A lone strand-borne arginine stood out in an otherwise helical site on the target, a bacterial YCII-related domain-containing protein. A series of nanobody variants was ranked against this site. All structures and outcomes described here were computed, and none was measured.

Target sequence: MSTVYIVILTYIKPLEEIDAAIPAHVEWLKKGYAEGIFLASGRRVPRNGGVILAKSESLASLEERLREDPFQRLKLATADIIPFEPSMKTERLANVF

Starting nanobody: EVQLVESGGGVVQPGRSLRLSCAASGFSIDLDFMHWVRQAPGKGLEWIGNIDPLENTNYNPSLKSLVTISRDDSTNTLYLQMNSLRAEDTAIYYCARSYDDSGPNLELFQSWGKGTLVTVSS

Predicted complex (target, then binder):
Amino acid sequence: MSTVYIVILTYIKPLEEIDAAIPAHVEWLKKGYAEGIFLASGRRVPRNGGVILAKSESLASLEERLREDPFQRLKLATADIIPFEPSMKTERLANVF
Amino acid sequence: EVQLVESGGGVVQPGRSLRLSCAASGFSIDLDFMHWVRQAPGKGLEWIGNIDPLENTNYNPSLKSLVTISRDDSTNTLYLQMNSLRAEDTAIYYCARSYDDSGPNLELFQSWGKGTLVTVSS
């Protein structure tokens, strides 16, 4: 059973500053997707942050990757990581986790 | 400076296909959500669809079978392919960008092009 990580980003700066950094954040996201680490990501509703669903070798490896996120480097958002082991999932997710 | 310039509009016969282009400068289109929107004469704006940084596309359900959105990152150009054109597809077509998936929420768009006119006429 592999561990899946829910990364919860919470904005701590005004949306204007967040928006200005989004292109760099997306560039960082694309690297995580290309390496097969990130599975999904999106903004929270209401818009106070974002969520990233990740499949990483370890919490430490994911934390190291998150330090390179422009939102972290510029102190625009906090990141909370919730590891979990998916024991129940729909068939459509069986090949993802 | 961000610029979006649409081209490829013109007069076409019903049933034909047309591909519109949107040349972007001042940013890389593969880092934003890129949108197509149209406005028929005397009507409001109608969101057509978008493409995200991973090239996933989302479409207005009423237009989904008629349109395809794509992009070419090497030329920084967004495309709208329209098939089986009908008279009701006559409109000014705009490209636009947003930082996230705003879907049809046009108030969240950061930049708009000037539009290109498509006239579908017998």

Numbering ran sequentially along each chain, without an antibody scheme. In the starting model, that arginine, target Arg43, formed a salt bridge with Asp100 in the binder's CDR3 loop, while the adjacent Tyr99 lay against target Asp19, Ile22 and Pro23. In CDR1, Asp30 made a salt bridge and a backbone hydrogen bond with target Lys30, and Leu31 rested on target Glu27. In CDR2, Pro53 met target Val26 and Lys30, and Leu54 met target Tyr33. Framework Arg71 sat near the like charge of target Lys30. Each round was compared with the parent sequence, the best design up to that point.

## Round 1: positions 99 and 101

Mutating tyrosine 99 to leucine and aspartate 101 to serine lowered predicted affinity. The variant could not be placed reliably on the target. Since Asp101 had no steady contact, losing the ring against target Asp19, Ile22 and Pro23 was the likelier cause, although neither mutation was tested alone.

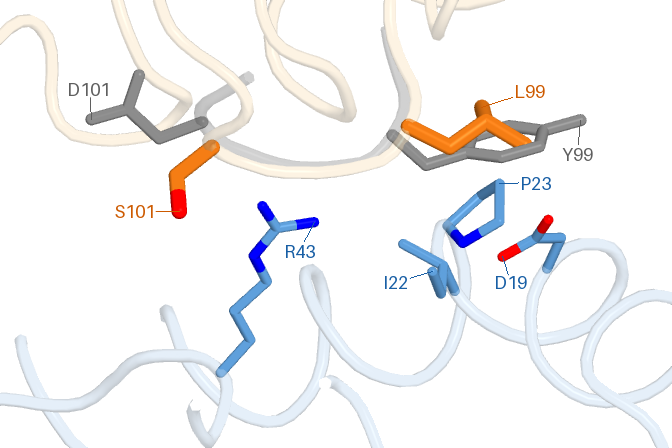
Tyrosine 99 to leucine and aspartate 101 to serine are overlaid on the parent pose, with old side chains gray, new ones orange and target Asp19, Ile22, Pro23 and Arg43 blue. Dashes in these pictures mark polar contacts in a single prediction; the text follows the consensus of the predictions, so the two can differ.

## Round 2: positions 99 and 100

Tyrosine 99 to tryptophan with aspartate 100 to asparagine underperformed in silico. No dependable pose emerged. Asparagine lacked the charge that had paired with target Arg43, and tryptophan may have been too bulky for the helix surface.

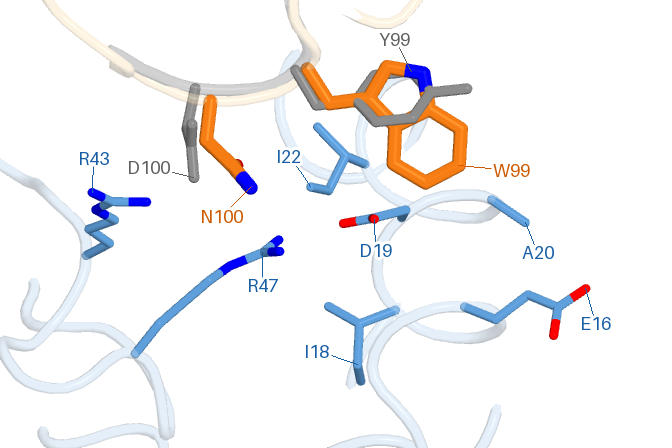
Tyrosine 99 to tryptophan and aspartate 100 to asparagine are overlaid on the parent pose near target Asp19, Ile22 and Arg43.

## Round 3: positions 30 and 31

Changing aspartate 30 to serine and leucine 31 to tryptophan was predicted to weaken binding. The binder's placement became uncertain. Serine could not reproduce the salt bridge to target Lys30, while tryptophan would need more room beside target Glu27.

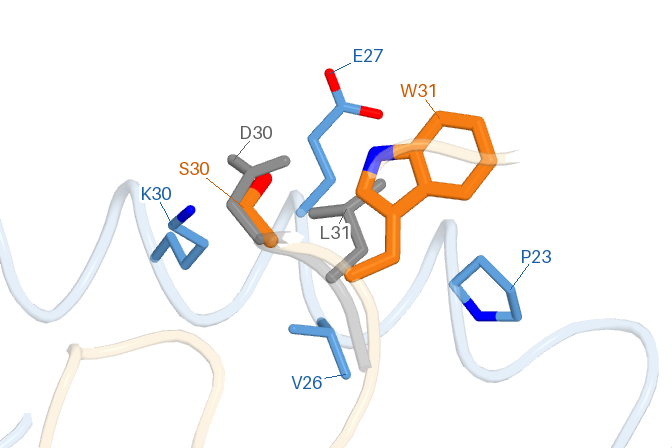
Aspartate 30 to serine and leucine 31 to tryptophan appear on the parent pose beside target Pro23, Glu27 and Lys30.

## Round 4: positions 100 and 108

The predicted effect of aspartate 100 to asparagine with leucine 108 to tyrosine was negative. The pose was unresolved. Leu108 had only grazed target Arg43, so the lost salt bridge to that arginine offered the simpler explanation, consistent with round 2.

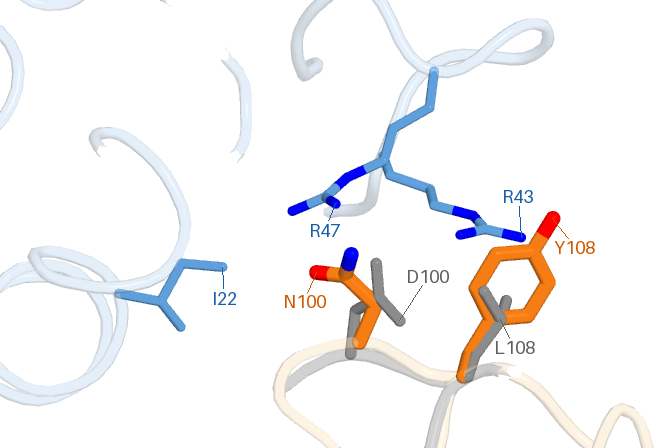
Aspartate 100 to asparagine and leucine 108 to tyrosine are superimposed on the parent pose with target Ile22, Arg43 and Arg47.

## Round 5: positions 99, 100 and 102

With tyrosine 99 to histidine, aspartate 100 to glutamate and serine 102 to tyrosine, predicted affinity rose, and this variant became the parent sequence. His99 kept target Asp19 and Ile22 but lost Pro23. The longer Glu100 still lay against target Arg43, with its salt bridge now reaching target Arg47. Tyr102 met Arg43 where serine had made no steady contact. Aromatic rings pair well with arginine's flat, charged end, but the gain could not be assigned to one mutation.

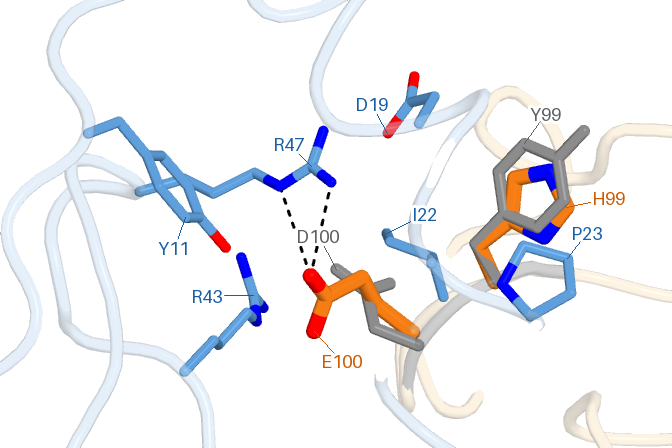
Tyrosine 99 to histidine and aspartate 100 to glutamate are shown with target Asp19, Ile22, Arg43 and Arg47.

## Round 6: positions 32 and 102

Aspartate 32 to phenylalanine and tyrosine 102 to tryptophan were together predicted to strengthen binding, and both were carried forward. In CDR1, Phe32 settled against target Pro23, whereas aspartate had lacked a stable partner. Trp102 spanned target Arg43 and Arg47. Covering proline's nonpolar ring plausibly helped, though the two contributions were not separated.

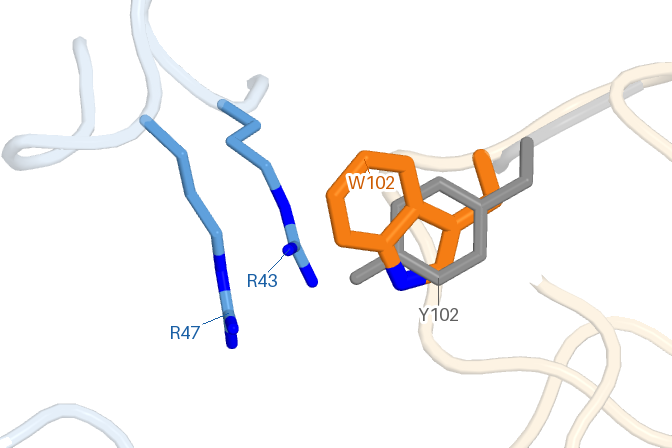
Tyrosine 102 to tryptophan is shown beside target Arg43 and Arg47.

## Round 7: positions 31, 54 and 102

Leucine 31 to valine, leucine 54 to glutamine and tryptophan 102 to aspartate made predicted binding much weaker. No reliable complex was obtained. The mutations shortened the side chain then touching target Pro23 and Glu27, put a polar group by target Tyr33 and removed the ring against the arginines, all of which probably cost packing.

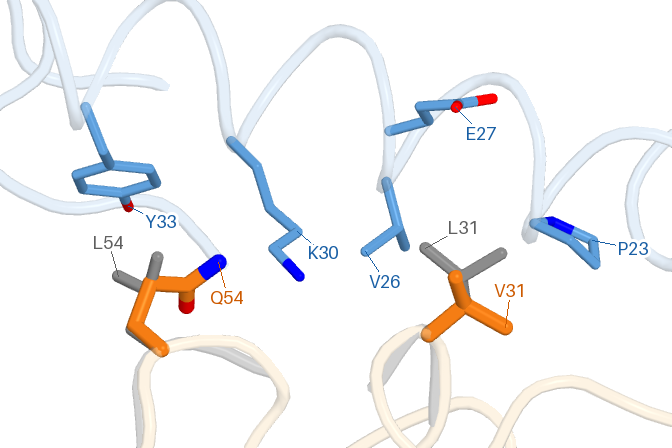
Leucine 31 to valine and leucine 54 to glutamine are overlaid on the parent pose near target Pro23, Glu27 and Tyr33.

## Round 8: positions 53 and 101

After proline 53 to valine and aspartate 101 to glutamine, predicted affinity fell sharply. Val53 retained the contact with target Val26, and Gln101 gave up only a glancing touch on target Arg43. The contacts did not explain so large a loss; proline's rigidity may have supported the shape of CDR2.

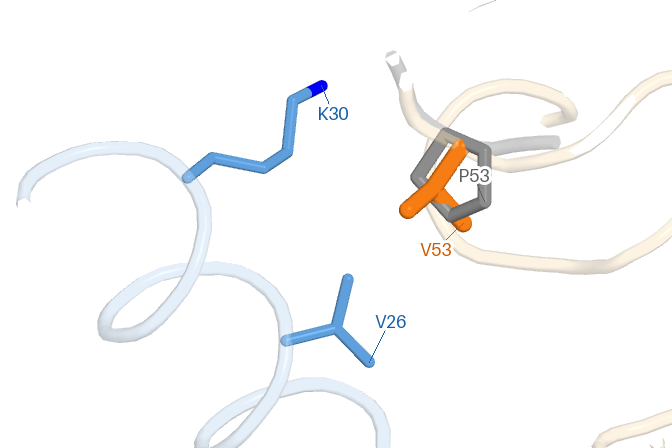
Proline 53 to valine is shown with target Val26 and Lys30.

## Round 9: positions 31 and 100

The variant carrying leucine 31 to methionine and glutamate 100 to leucine greatly underperformed in silico. Its pose was uncertain. In this parent sequence Glu100 only brushed target Arg43, so no salt bridge was at stake. Losing negative charge near the arginine, or loosening the fit against target Pro23 and Glu27, could have contributed.

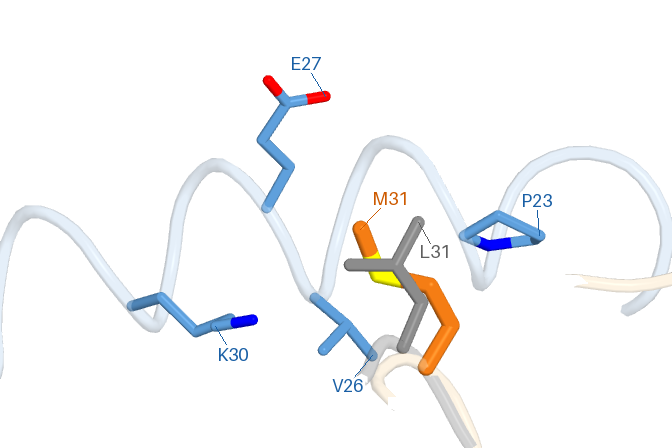
Leucine 31 to methionine is shown among target Pro23, Val26, Glu27 and Lys30.

## Round 10: positions 30, 101 and 103

Aspartate 30 to leucine, aspartate 101 to serine and glycine 103 to proline had a strongly negative predicted effect. The binder found no convincing orientation. Leucine could not pair ionically with target Lys30, and although Gly103 had no steady contact, proline there may have distorted CDR3.

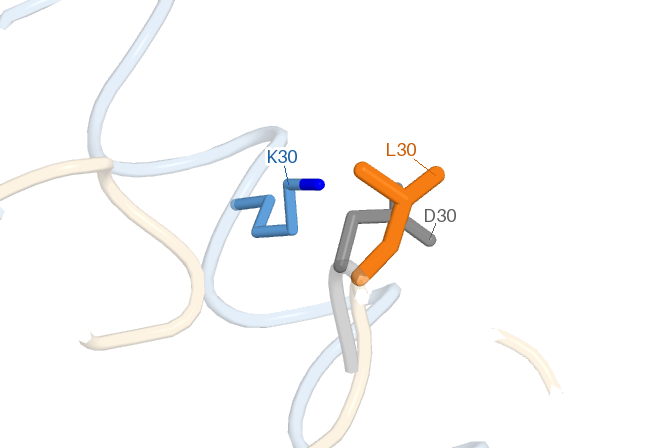
Aspartate 30 to leucine is placed on the parent pose beside target Lys30.

## Round 11: positions 30, 32 and 54

Combining aspartate 30 to threonine, phenylalanine 32 to leucine and leucine 54 to phenylalanine was predicted to weaken binding substantially. Without a trustworthy pose, the cause remained open. The charge facing target Lys30 and the ring on target Pro23 both disappeared, while bulk increased at target Tyr33.

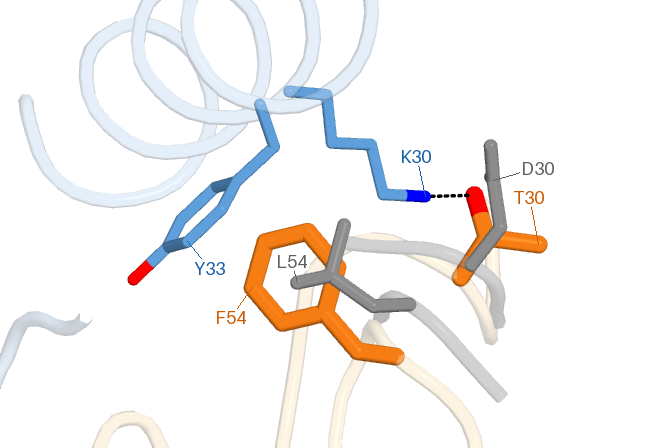
Aspartate 30 to threonine and leucine 54 to phenylalanine are shown with target Lys30 and Tyr33.

## Round 12: positions 31, 54 and 101

With leucine 31 to isoleucine, leucine 54 to valine and aspartate 101 to phenylalanine, predicted binding was far weaker. The complex was poorly defined. Both leucine replacements stayed nonpolar but branched closer to the backbone, perhaps fitting the helix less well. Phenylalanine also replaced an acid near target Arg43.

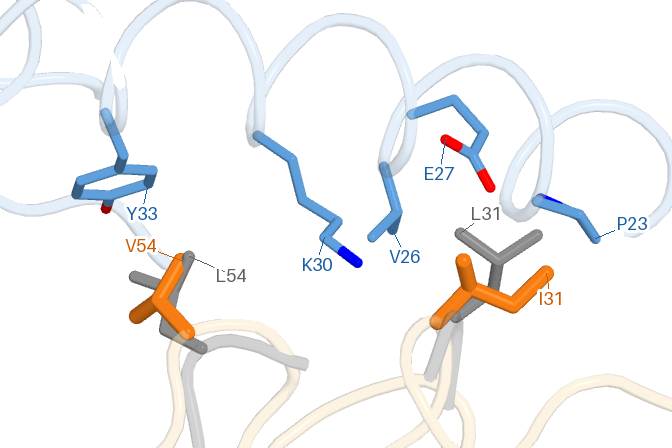
Leucine 31 to isoleucine and leucine 54 to valine appear beside target Pro23, Glu27 and Tyr33.

## Round 13: positions 31 and 106

Leucine 31 to aspartate with leucine 106 to proline caused a steep fall in predicted affinity. Asp31 still touched target Pro23 and gained a salt bridge to target Lys30, which no longer lay close to binder Arg71. However, binder Asp30 and Asp31 both now sat near the negative target Glu27, and repulsion may have outweighed those benefits. Position 106 had no steady contact before or after, though proline could have altered the loop.

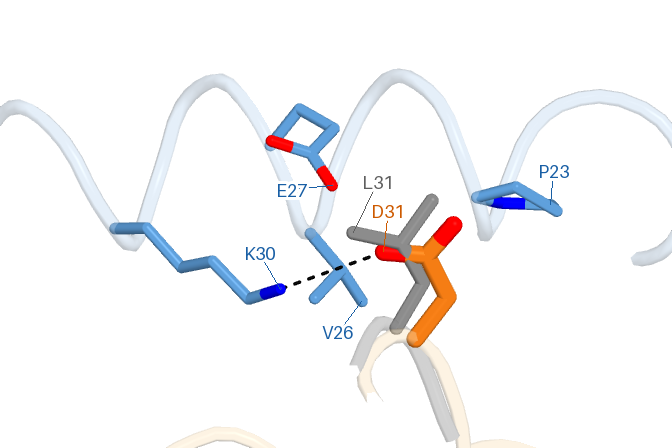
Leucine 31 to aspartate is shown with target Pro23, Glu27 and Lys30.

## Round 14: positions 54 and 100

Leucine 54 to valine and glutamate 100 to methionine together underperformed the parent sequence in silico. Val54 still met target Tyr33, and Met100 lay against target Ile22 and Arg43, which was more than glutamate had done. The added packing apparently failed to offset the lost charge or the shorter side chain at 54.

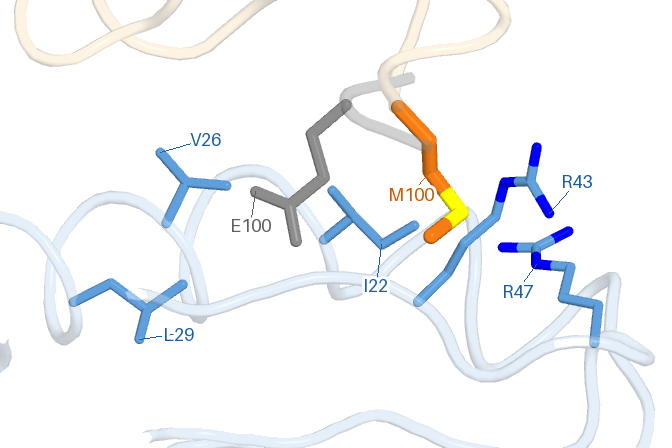
Glutamate 100 to methionine is shown near target Ile22, Arg43 and Arg47.

## Round 15: positions 53, 54 and 101

For proline 53 to asparagine, leucine 54 to phenylalanine and aspartate 101 to glutamate, the predicted effect was strongly negative. No pose could be assigned with confidence. Because position 101 kept its charge, disruption of the CDR2 contacts with target Val26 and Tyr33 seemed the likelier cause.

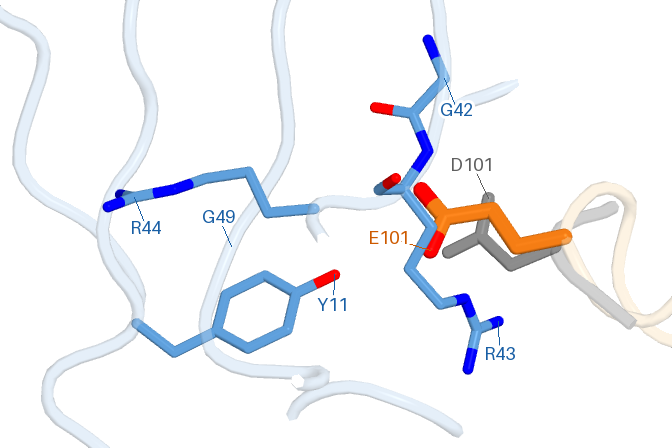
Aspartate 101 to glutamate is overlaid on the parent pose near target Tyr11, Arg43 and Arg44.

## Round 16: positions 31 and 99

Mutating leucine 31 to phenylalanine and histidine 99 to leucine gave weaker predicted binding. Phe31 kept target Glu27 but exchanged Pro23 for Lys30, while Leu99 added target Pro23 to Asp19 and Ile22. These contacts did not clearly explain the decline, although leucine offered no polar group to the acidic Asp19.

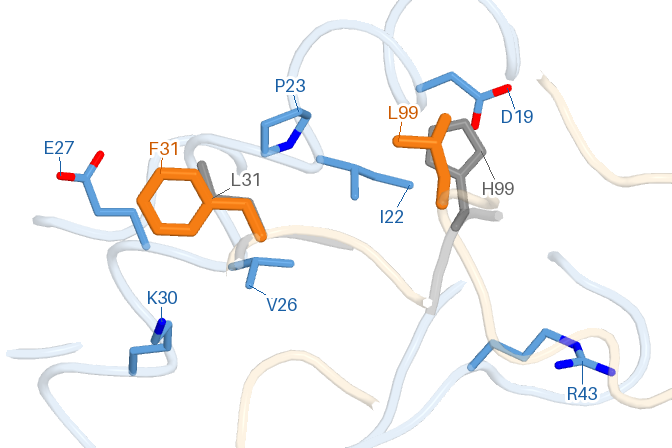
Leucine 31 to phenylalanine and histidine 99 to leucine are shown along target Asp19, Ile22, Pro23, Glu27 and Lys30.

## Round 17: positions 100 and 102

Glutamate 100 to aspartate with tryptophan 102 to tyrosine outperformed the parent sequence in silico, and both mutations were retained. Asp100 regained packing and a salt bridge with target Arg43, which glutamate had scarcely reached. Tyr102 stayed on Arg43 but released target Arg47. The shorter acid and smaller ring may have fitted better together around Arg43.

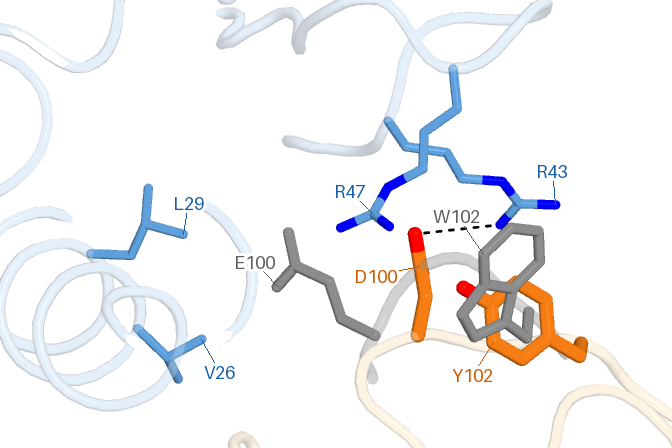
Glutamate 100 to aspartate and tryptophan 102 to tyrosine are shown beside target Arg43 and Arg47.

## Round 18: positions 30 and 31

Aspartate 30 to lysine and leucine 31 to tyrosine were predicted to weaken binding greatly. The binder had no well-supported placement. Charge reversal would turn the attraction to target Lys30 into repulsion, and tyrosine may have crowded target Pro23 and Glu27.

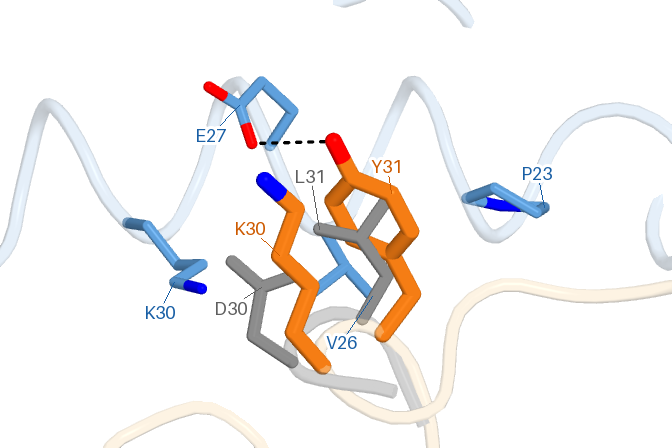
Aspartate 30 to lysine and leucine 31 to tyrosine are superimposed on the parent pose with target Pro23, Glu27 and Lys30.

## Round 19: positions 31, 53 and 54

With leucine 31 to tyrosine, proline 53 to tryptophan and leucine 54 to methionine, predicted affinity fell far below that of the parent sequence. The pose was indeterminate. The replaced residues had lined target Pro23, Val26, Glu27 and Tyr33, a surface that perhaps had little room for large rings at 31 and 53.

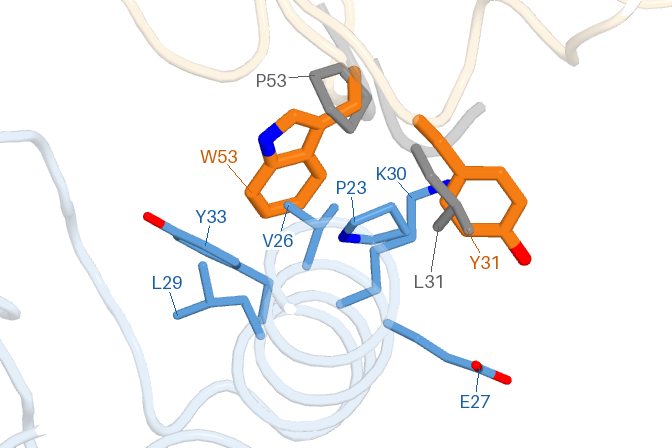
Leucine 31 to tyrosine and proline 53 to tryptophan appear on the parent pose near target Pro23, Val26, Glu27 and Tyr33.

## What the predictions favored

The round 17 design ranked best, with far stronger predicted binding than the start and a moderately confident modelled interface. Its net mutations were aspartate 32 to phenylalanine, tyrosine 99 to histidine and serine 102 to tyrosine.

Final nanobody: EVQLVESGGGVVQPGRSLRLSCAASGFSIDLFFMHWVRQAPGKGLEWIGNIDPLENTNYNPSLKSLVTISRDDSTNTLYLQMNSLRAEDTAIYYCARSHDDYGPNLELFQSWGKGTLVTVSS

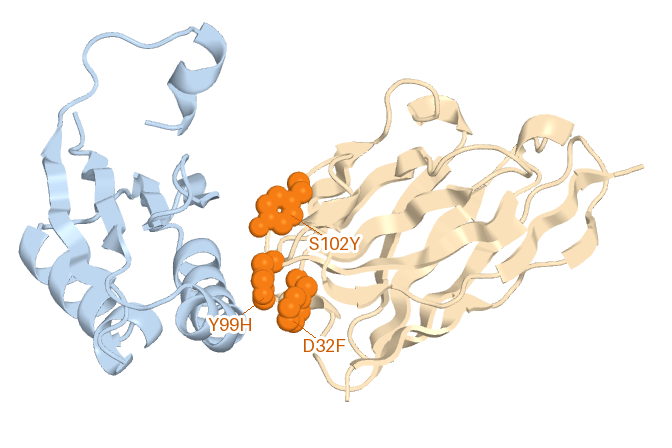
The final complex is shown with the target pale blue, the binder pale orange and side chains that differ from the start as orange spheres.

Because mutations always came in groups, the preferences at individual positions remained inferences. Around target Arg43, the predictions favored a short acid at binder position 100 together with an aromatic ring at 102, best as aspartate and tyrosine. Along the helical surface, they favored binder Asp30 opposite target Lys30, and histidine at 99 against target Asp19 and Ile22. Nonpolar binder residues completed the interface, with Leu31 on target Pro23 and Glu27, Phe32 on Pro23, Pro53 on Val26 and Leu54 on Tyr33.

The predictions disfavored variants that removed the acid at binder position 30 or 100, or added one beside target Glu27. Every variant replacing binder Leu31, Pro53, Leu54 or Asp101 also ranked lower, even when the replacement was chemically similar. In these models, the target favored a binder that met its exposed lysine and arginine with acids and covered the surface between them with closely fitting side chains.